# Fitting a nanobody to an XRE family transcriptional regulator

A helical protein surface that mixes hydrophobic side chains with polar and charged ones poses a chemical problem: a binder must cover the former without depriving the latter of partners. Here the surface belongs to an XRE family transcriptional regulator, and the binder is a 124-residue nanobody. All structures and binding effects below are computational predictions, with no experimental measurements behind them.

Target sequence: MDIKRIWETAGLKQRNEMLTLIVMDGVSYPTAYSWRNGTRRPKPLYQENIRNYVKDVFGIDATVNELFPEKG

Starting nanobody: QVKLEESGGGLVQAGGSLRLSCAASERLSDDDFMAWFRQAPGAEREFVAVIGWGSDFTYYADSVKGRFTISRDNAKVTVYLQMNNLKREDTAVYFCAVVAVRNVGGPPVPYFYWGQGTQVTVSS

Residues are numbered sequentially along each chain, not by an antibody scheme. Each candidate carries swaps in the nanobody's binding loops (CDR1 to CDR3) and is compared with its parent, the best design so far. The starting nanobody has no reliably modelled position on the target.

## 1. Positions 31 and 107

The first candidate changes aspartate 31 to asparagine in CDR1 and proline 107 to glutamate in CDR3. Neither original residue has contacts that can be assigned.

Predicted affinity increases, and this candidate becomes the parent. Glu107 rests against target Tyr33 and forms a salt bridge with target Arg36, while Asn31 grazes target Leu12 and Asn16. The charge pair may help locate the loop, although either swap could contribute.

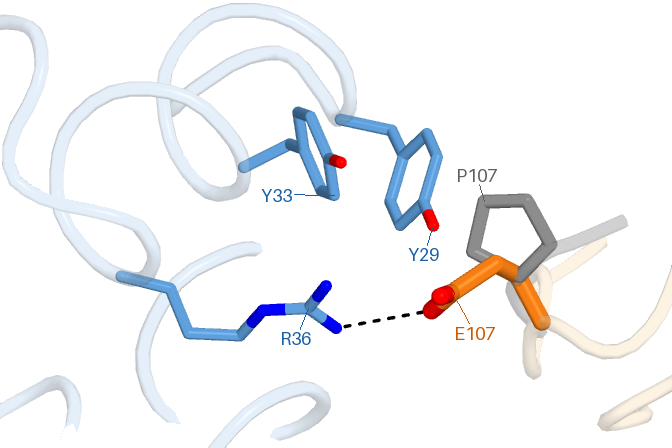
Proline 107 to glutamate near target Tyr29, Tyr33 and Arg36, with the old side chain gray, the new one orange and target residues blue. Here and below, any dashes link polar atoms that lie close in one sampled model; the text follows the consensus of the predictions, so the two can differ.

## 2. Positions 57 and 107

Next come phenylalanine 57 to tryptophan in CDR2 and glutamate 107 to serine. Phe57 lies against target Glu17 and Leu21, and Glu107 pairs with target Arg36.

Predicted binding is essentially unchanged, so the parent stays. Trp57 covers the same residues, while Ser107 loses the salt bridge and only brushes target Tyr29, Tyr33 and Arg36. Either both swaps matter little or their effects cancel.

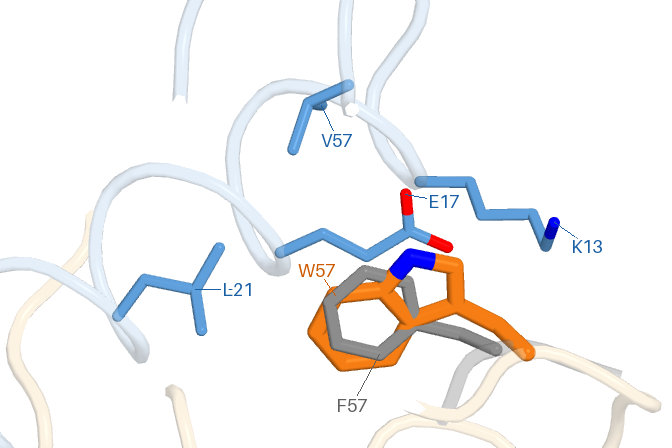
Phenylalanine 57 to tryptophan, with target Lys13, Glu17, Leu21 and Val57.

## 3. Position 57

A single swap, phenylalanine 57 to isoleucine, replaces the ring that meets target Glu17 and Leu21.

Predicted affinity decreases sharply, and the nanobody can no longer be placed reliably. Isoleucine is also hydrophobic, so shape probably matters: a branched chain cannot supply a ring's broad, flat face.

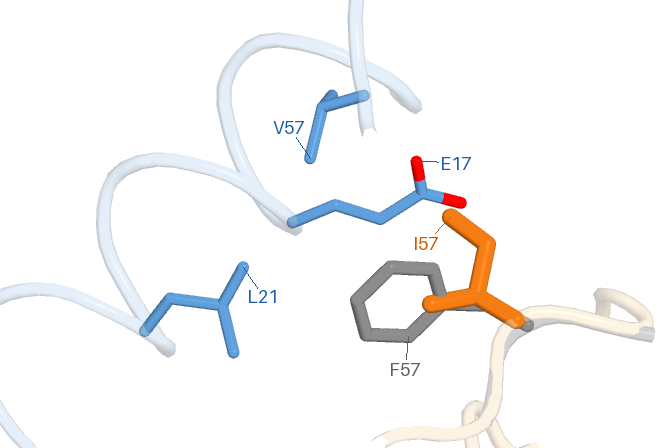
Phenylalanine 57 to isoleucine, laid onto the parent's pose, with target Glu17, Leu21 and Val57.

## 4. Positions 35 and 57

Alanine 35 to methionine lengthens a CDR1 residue touching target Met24. Phenylalanine 57 to tyrosine adds a hydroxyl to the ring beside target Glu17 and Leu21.

The calculation strongly disfavors the pair and finds no dependable binding geometry. Methionine may crowd the interface, or the hydroxyl may be poorly accommodated.

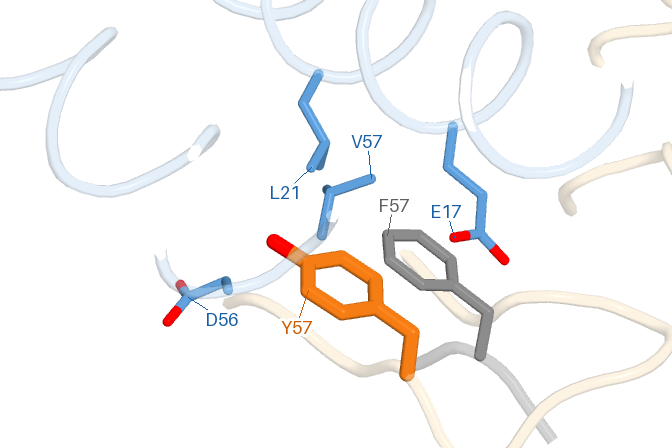
Phenylalanine 57 to tyrosine, with target Glu17, Leu21, Asp56 and Val57.

## 5. Positions 59 and 108

This candidate combines tyrosine 59 to glycine with proline 108 to phenylalanine. In CDR2, Tyr59 contacts target Leu21, Tyr53 and Asp56, hydrogen bonding to the last. The backbone of Pro108 in CDR3 hydrogen bonds to target Tyr29.

Predicted binding is greatly reduced, and the pose becomes uncertain. Removing a well-engaged ring and releasing proline's backbone constraint are both plausible causes.

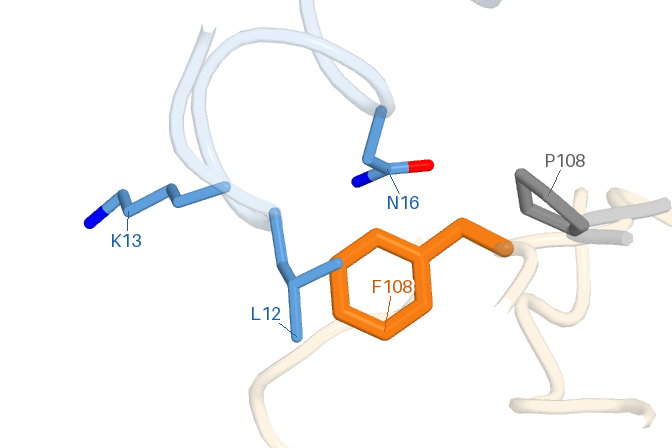
Proline 108 to phenylalanine, with target Leu12, Lys13 and Asn16.

## 6. Positions 33 and 55

Here the swaps are phenylalanine 33 to tyrosine in CDR1 and serine 55 to glycine in CDR2. Phe33 sits against target Asn16, Glu17 and Thr20, whereas Ser55 skims target Lys13 and Glu17.

Predicted affinity holds about level, and the parent is retained. Tyr33 keeps the ring's contacts and adds a hydrogen bond to the backbone of target Glu17, while Gly55 makes no lasting contact. The new bond may merely replace one to water.

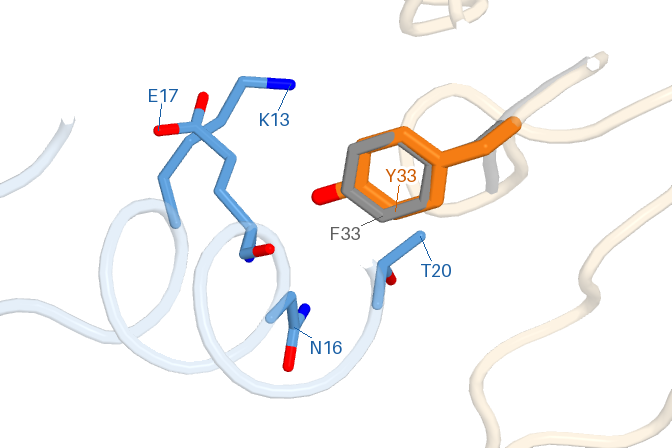
Phenylalanine 33 to tyrosine, with target Lys13, Asn16, Glu17 and Thr20.

## 7. Positions 33 and 59

Phenylalanine 33 to proline alters the contact with target Asn16, Glu17 and Thr20. Tyrosine 59 to glutamine alters that with target Leu21, Tyr53 and Asp56.

Predicted affinity falls steeply, leaving no trustworthy pose. Losing both aromatic faces is a likely reason, and proline may also distort CDR1.

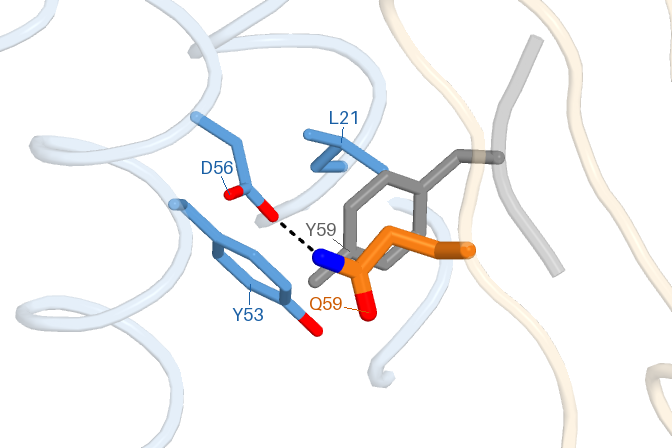
Tyrosine 59 to glutamine, with target Leu21, Tyr53 and Asp56.

## 8. Positions 33 and 57

Phenylalanine 33 to tyrosine returns, now with phenylalanine 57 to histidine. The original rings both meet target Glu17, with Phe33 also reaching target Asn16 and Thr20, and Phe57 target Leu21.

Predicted binding is reduced, and the placement is unreliable. Because candidate 6 tolerates Tyr33, suspicion falls on His57, whose smaller, more polar ring may suit target Leu21 poorly.

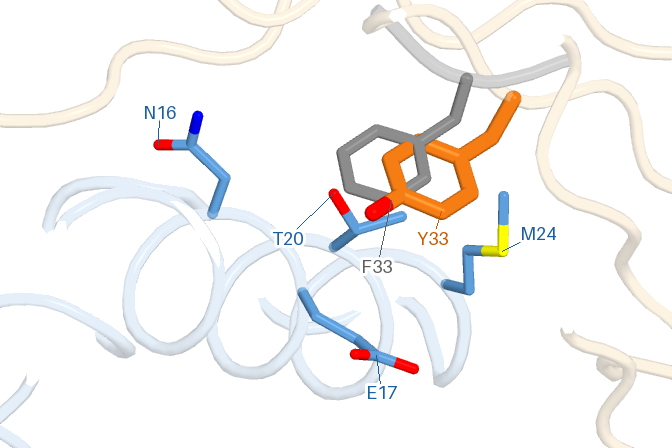
Phenylalanine 33 to tyrosine, with target Asn16, Glu17, Thr20 and Met24.

## 9. Positions 110 and 112

Two CDR3 residues change: proline 110 to alanine and phenylalanine 112 to leucine. Pro110 contacts target Leu19, Val23 and Tyr29, and Phe112 contacts target Val23.

The calculation shows no real preference, so the parent stands. Both replacements touch the target only lightly. Ala35 also loses its close contact with target Met24, and Pro108 its hydrogen bond to target Tyr29. The contacts do not explain why these losses cost so little.

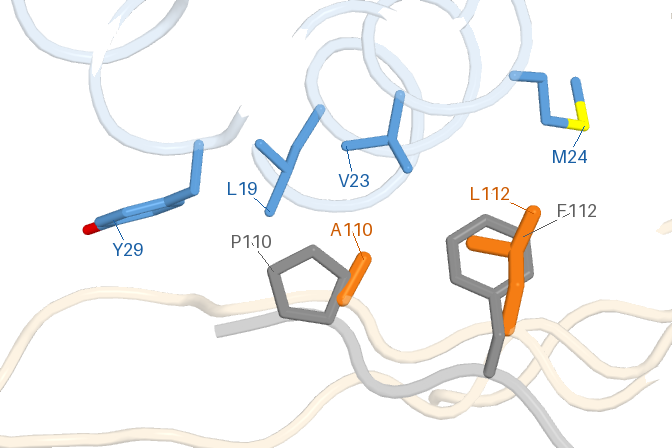
Proline 110 to alanine and phenylalanine 112 to leucine, with target Leu19, Val23, Met24 and Tyr29.

## 10. Positions 109 and 110

Valine 109 to glutamine accompanies proline 110 to leucine. Both old residues lean on target Tyr29, and Pro110 also meets target Leu19 and Val23.

Predicted affinity increases greatly, making this the new parent. Gln109 only brushes target Tyr29. Leu110 keeps proline's contacts, adds target Thr20 and forms a backbone hydrogen bond to target Tyr29, while Pro108 loses its own. Elsewhere, Asn103 now touches target Leu12 and hydrogen bonds to target Asn16, and the Gly106 backbone bonds to target Arg15.

Leucine offers a longer hydrophobic side chain and the backbone NH that proline lacks, which may help reseat the whole loop. Its share cannot be separated from that of Gln109.

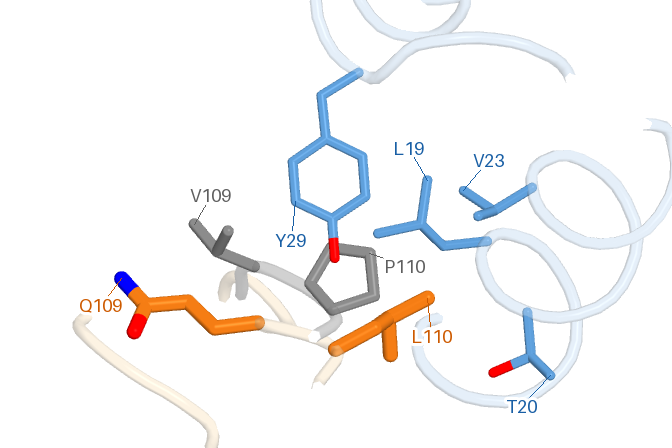
Proline 110 to leucine and valine 109 to glutamine, with target Leu19, Thr20, Val23 and Tyr29.

## 11. Positions 55 and 106

Serine 55 to aspartate and glycine 106 to glutamate each add a negative charge. Ser55 grazes target Lys13, and the Gly106 backbone bonds to target Arg15.

Despite those basic neighbors, predicted binding is much reduced and no clear pose emerges. The loop may need glycine's flexibility, or Asp55 may be repelled by target Glu17.

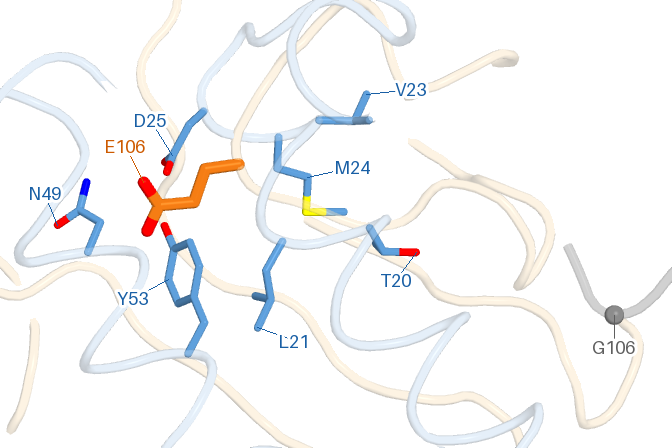
Glycine 106 to glutamate, laid onto the parent's pose, with target Thr20, Leu21, Val23, Met24, Asp25, Asn49 and Tyr53.

## 12. Positions 107 and 110

Glutamate 107 to glycine is paired with leucine 110 to phenylalanine. Glu107 bridges to target Arg36, and Leu110 engages target Leu19, Thr20, Val23 and Tyr29.

This candidate is heavily disfavored by the calculation. The salt bridge disappears, and Phe110 keeps the other contacts but loses target Tyr29, including the hydrogen bond. Pro108 now meets that tyrosine, while Val101 and Asn103 leave target Asn16, and Asn103 also leaves target Leu12. A bulkier ring, a looser backbone or both may displace CDR3.

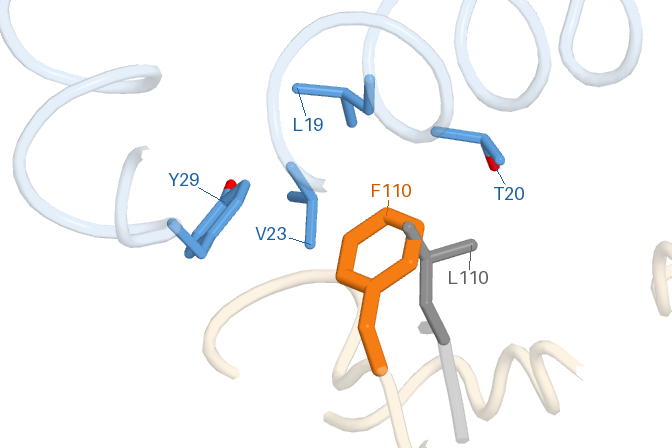
Leucine 110 to phenylalanine, with target Leu19, Thr20, Val23 and Tyr29.

## 13. Positions 57 and 101

Phenylalanine 57 to histidine is now joined by valine 101 to tyrosine in CDR3. Phe57 covers target Glu17 and Leu21, and Val101 touches target Asn16.

Predicted affinity drops markedly, with no credible pose. The result agrees with the suspicion about His57, though Tyr101 may also be too bulky.

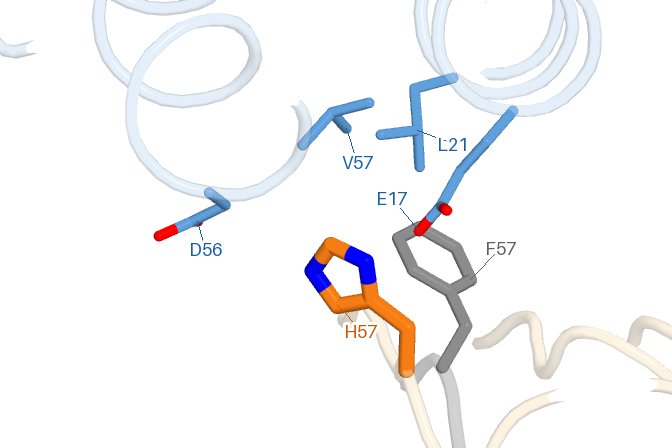
Phenylalanine 57 to histidine, with target Glu17, Leu21, Asp56 and Val57.

## 14. Position 57

Phenylalanine 57 to tryptophan is tested alone, again at the contact with target Glu17 and Leu21.

Predicted binding is improved, and the swap is carried forward. Trp57 preserves both contacts and hydrogen bonds to target Asp56. Its indole probably helps by combining a broad hydrophobic face with an NH donor. Candidate 2 lacks this bond, but it also carries Ser107 and the earlier CDR3.

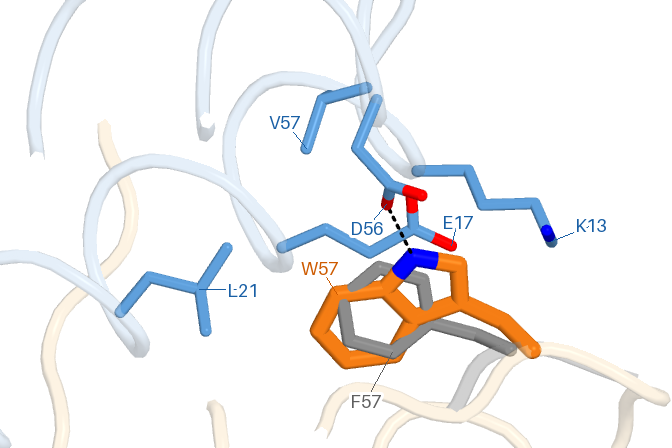
Phenylalanine 57 to tryptophan, with target Lys13, Glu17, Leu21, Asp56 and Val57.

## 15. Position 33

The lone swap phenylalanine 33 to histidine changes the ring facing target Asn16, Glu17 and Thr20.

Predicted binding is about the same, and Phe33 stays. His33 maintains the contacts and hydrogen bonds to target Thr20. This fairly polar patch seems to accept several rings without rewarding an added bond.

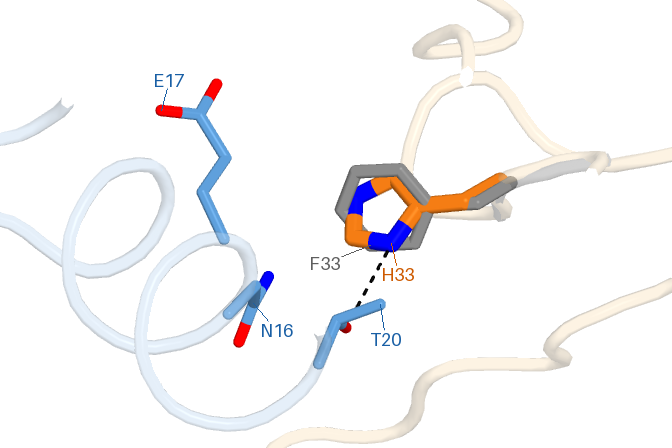
Phenylalanine 33 to histidine, with target Asn16, Glu17 and Thr20.

## 16. Positions 59 and 101

Tyrosine 59 to glutamate comes with valine 101 to serine. Tyr59 lies against target Leu21, Tyr53 and Asp56, and Val101 against target Asn16.

A large decrease in predicted affinity follows, and the placement becomes doubtful. Both swaps remove hydrophobic surface, and Glu59 would probably repel target Asp56.

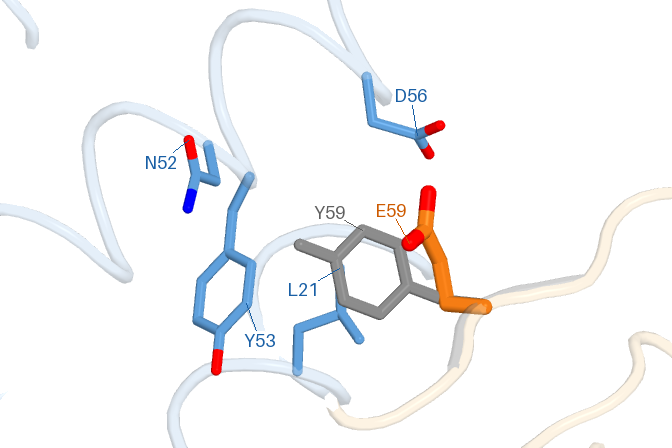
Tyrosine 59 to glutamate, laid onto the parent's pose, with target Leu21, Asn52, Tyr53 and Asp56.

## 17. Positions 35 and 106

Alanine 35 to leucine and glycine 106 to leucine enlarge two small residues. Ala35 lightly touches target Met24, and Gly106 bonds through its backbone to target Arg15.

The calculation strongly disfavors this candidate. Yet Leu35 fits against target Met24, Leu106 keeps the backbone bond and contacts target Leu12 and Arg15, and Glu107 gains a salt bridge to that arginine. However, Val99 loses target Thr20 and Phe112 loses target Met24, suggesting that the added bulk disturbs the fit nearby.

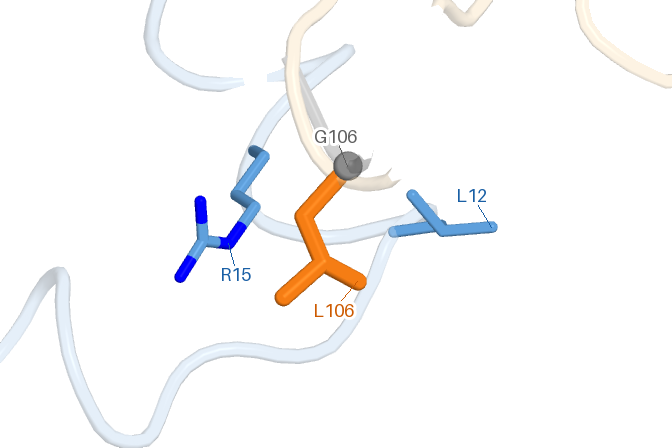
Glycine 106 to leucine, with target Leu12 and Arg15.

## The resulting design

Candidate 14 is the best overall, with a confidently modelled interface and far higher predicted affinity than the starting nanobody. It carries Asn31, Trp57, Glu107, Gln109 and Leu110.

Final sequence: QVKLEESGGGLVQAGGSLRLSCAASERLSDNDFMAWFRQAPGAEREFVAVIGWGSDWTYYADSVKGRFTISRDNAKVTVYLQMNNLKREDTAVYFCAVVAVRNVGGEPQLYFYWGQGTQVTVSS

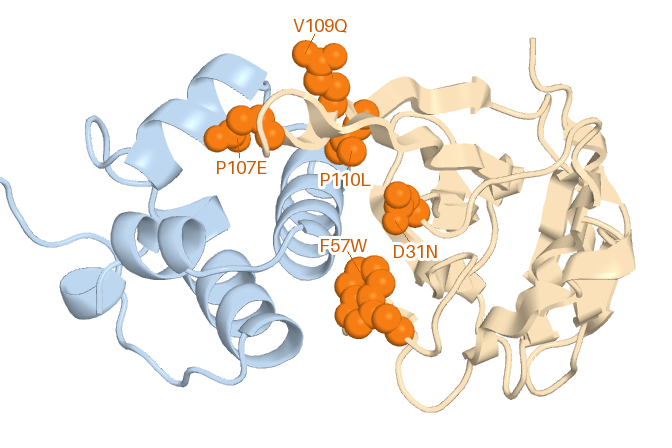
The final complex, with the target pale blue, the nanobody pale orange and side chains that differ from the start as orange spheres.

## What this target wants from a binder

The predictions favor hydrophobic cover for the target's helical face, with polar partners around it. In CDR2, they prefer tryptophan at 57, covering target Leu21 and bonding to target Asp56, with Tyr59 alongside. At binder position 33, phenylalanine, tyrosine and histidine all appear acceptable. Binder Phe37 and Phe47 in the framework join Val50 and Phe112 around target Met24.

In CDR3, the favored arrangement has Leu110, accompanied by Gln109, against target Leu19, Thr20, Val23 and Tyr29. Pro108 meets target Trp7, Arg15, Asn16 and Leu19, and valines 99 and 101 meet target Thr20 and Asn16, respectively. Asn103, the Gly106 backbone and Glu107 provide polar links to target Asn16, Arg15 and Arg36.

The clearest swap to avoid is isoleucine at binder position 57. Paired swaps also caution, less conclusively, against histidine or tyrosine there, removing the ring at 59, replacing Val101 or Pro108, enlarging Ala35 or Gly106, and combining Gly107 with Phe110. Throughout, the predictions favor a good overall fit above any single added contact.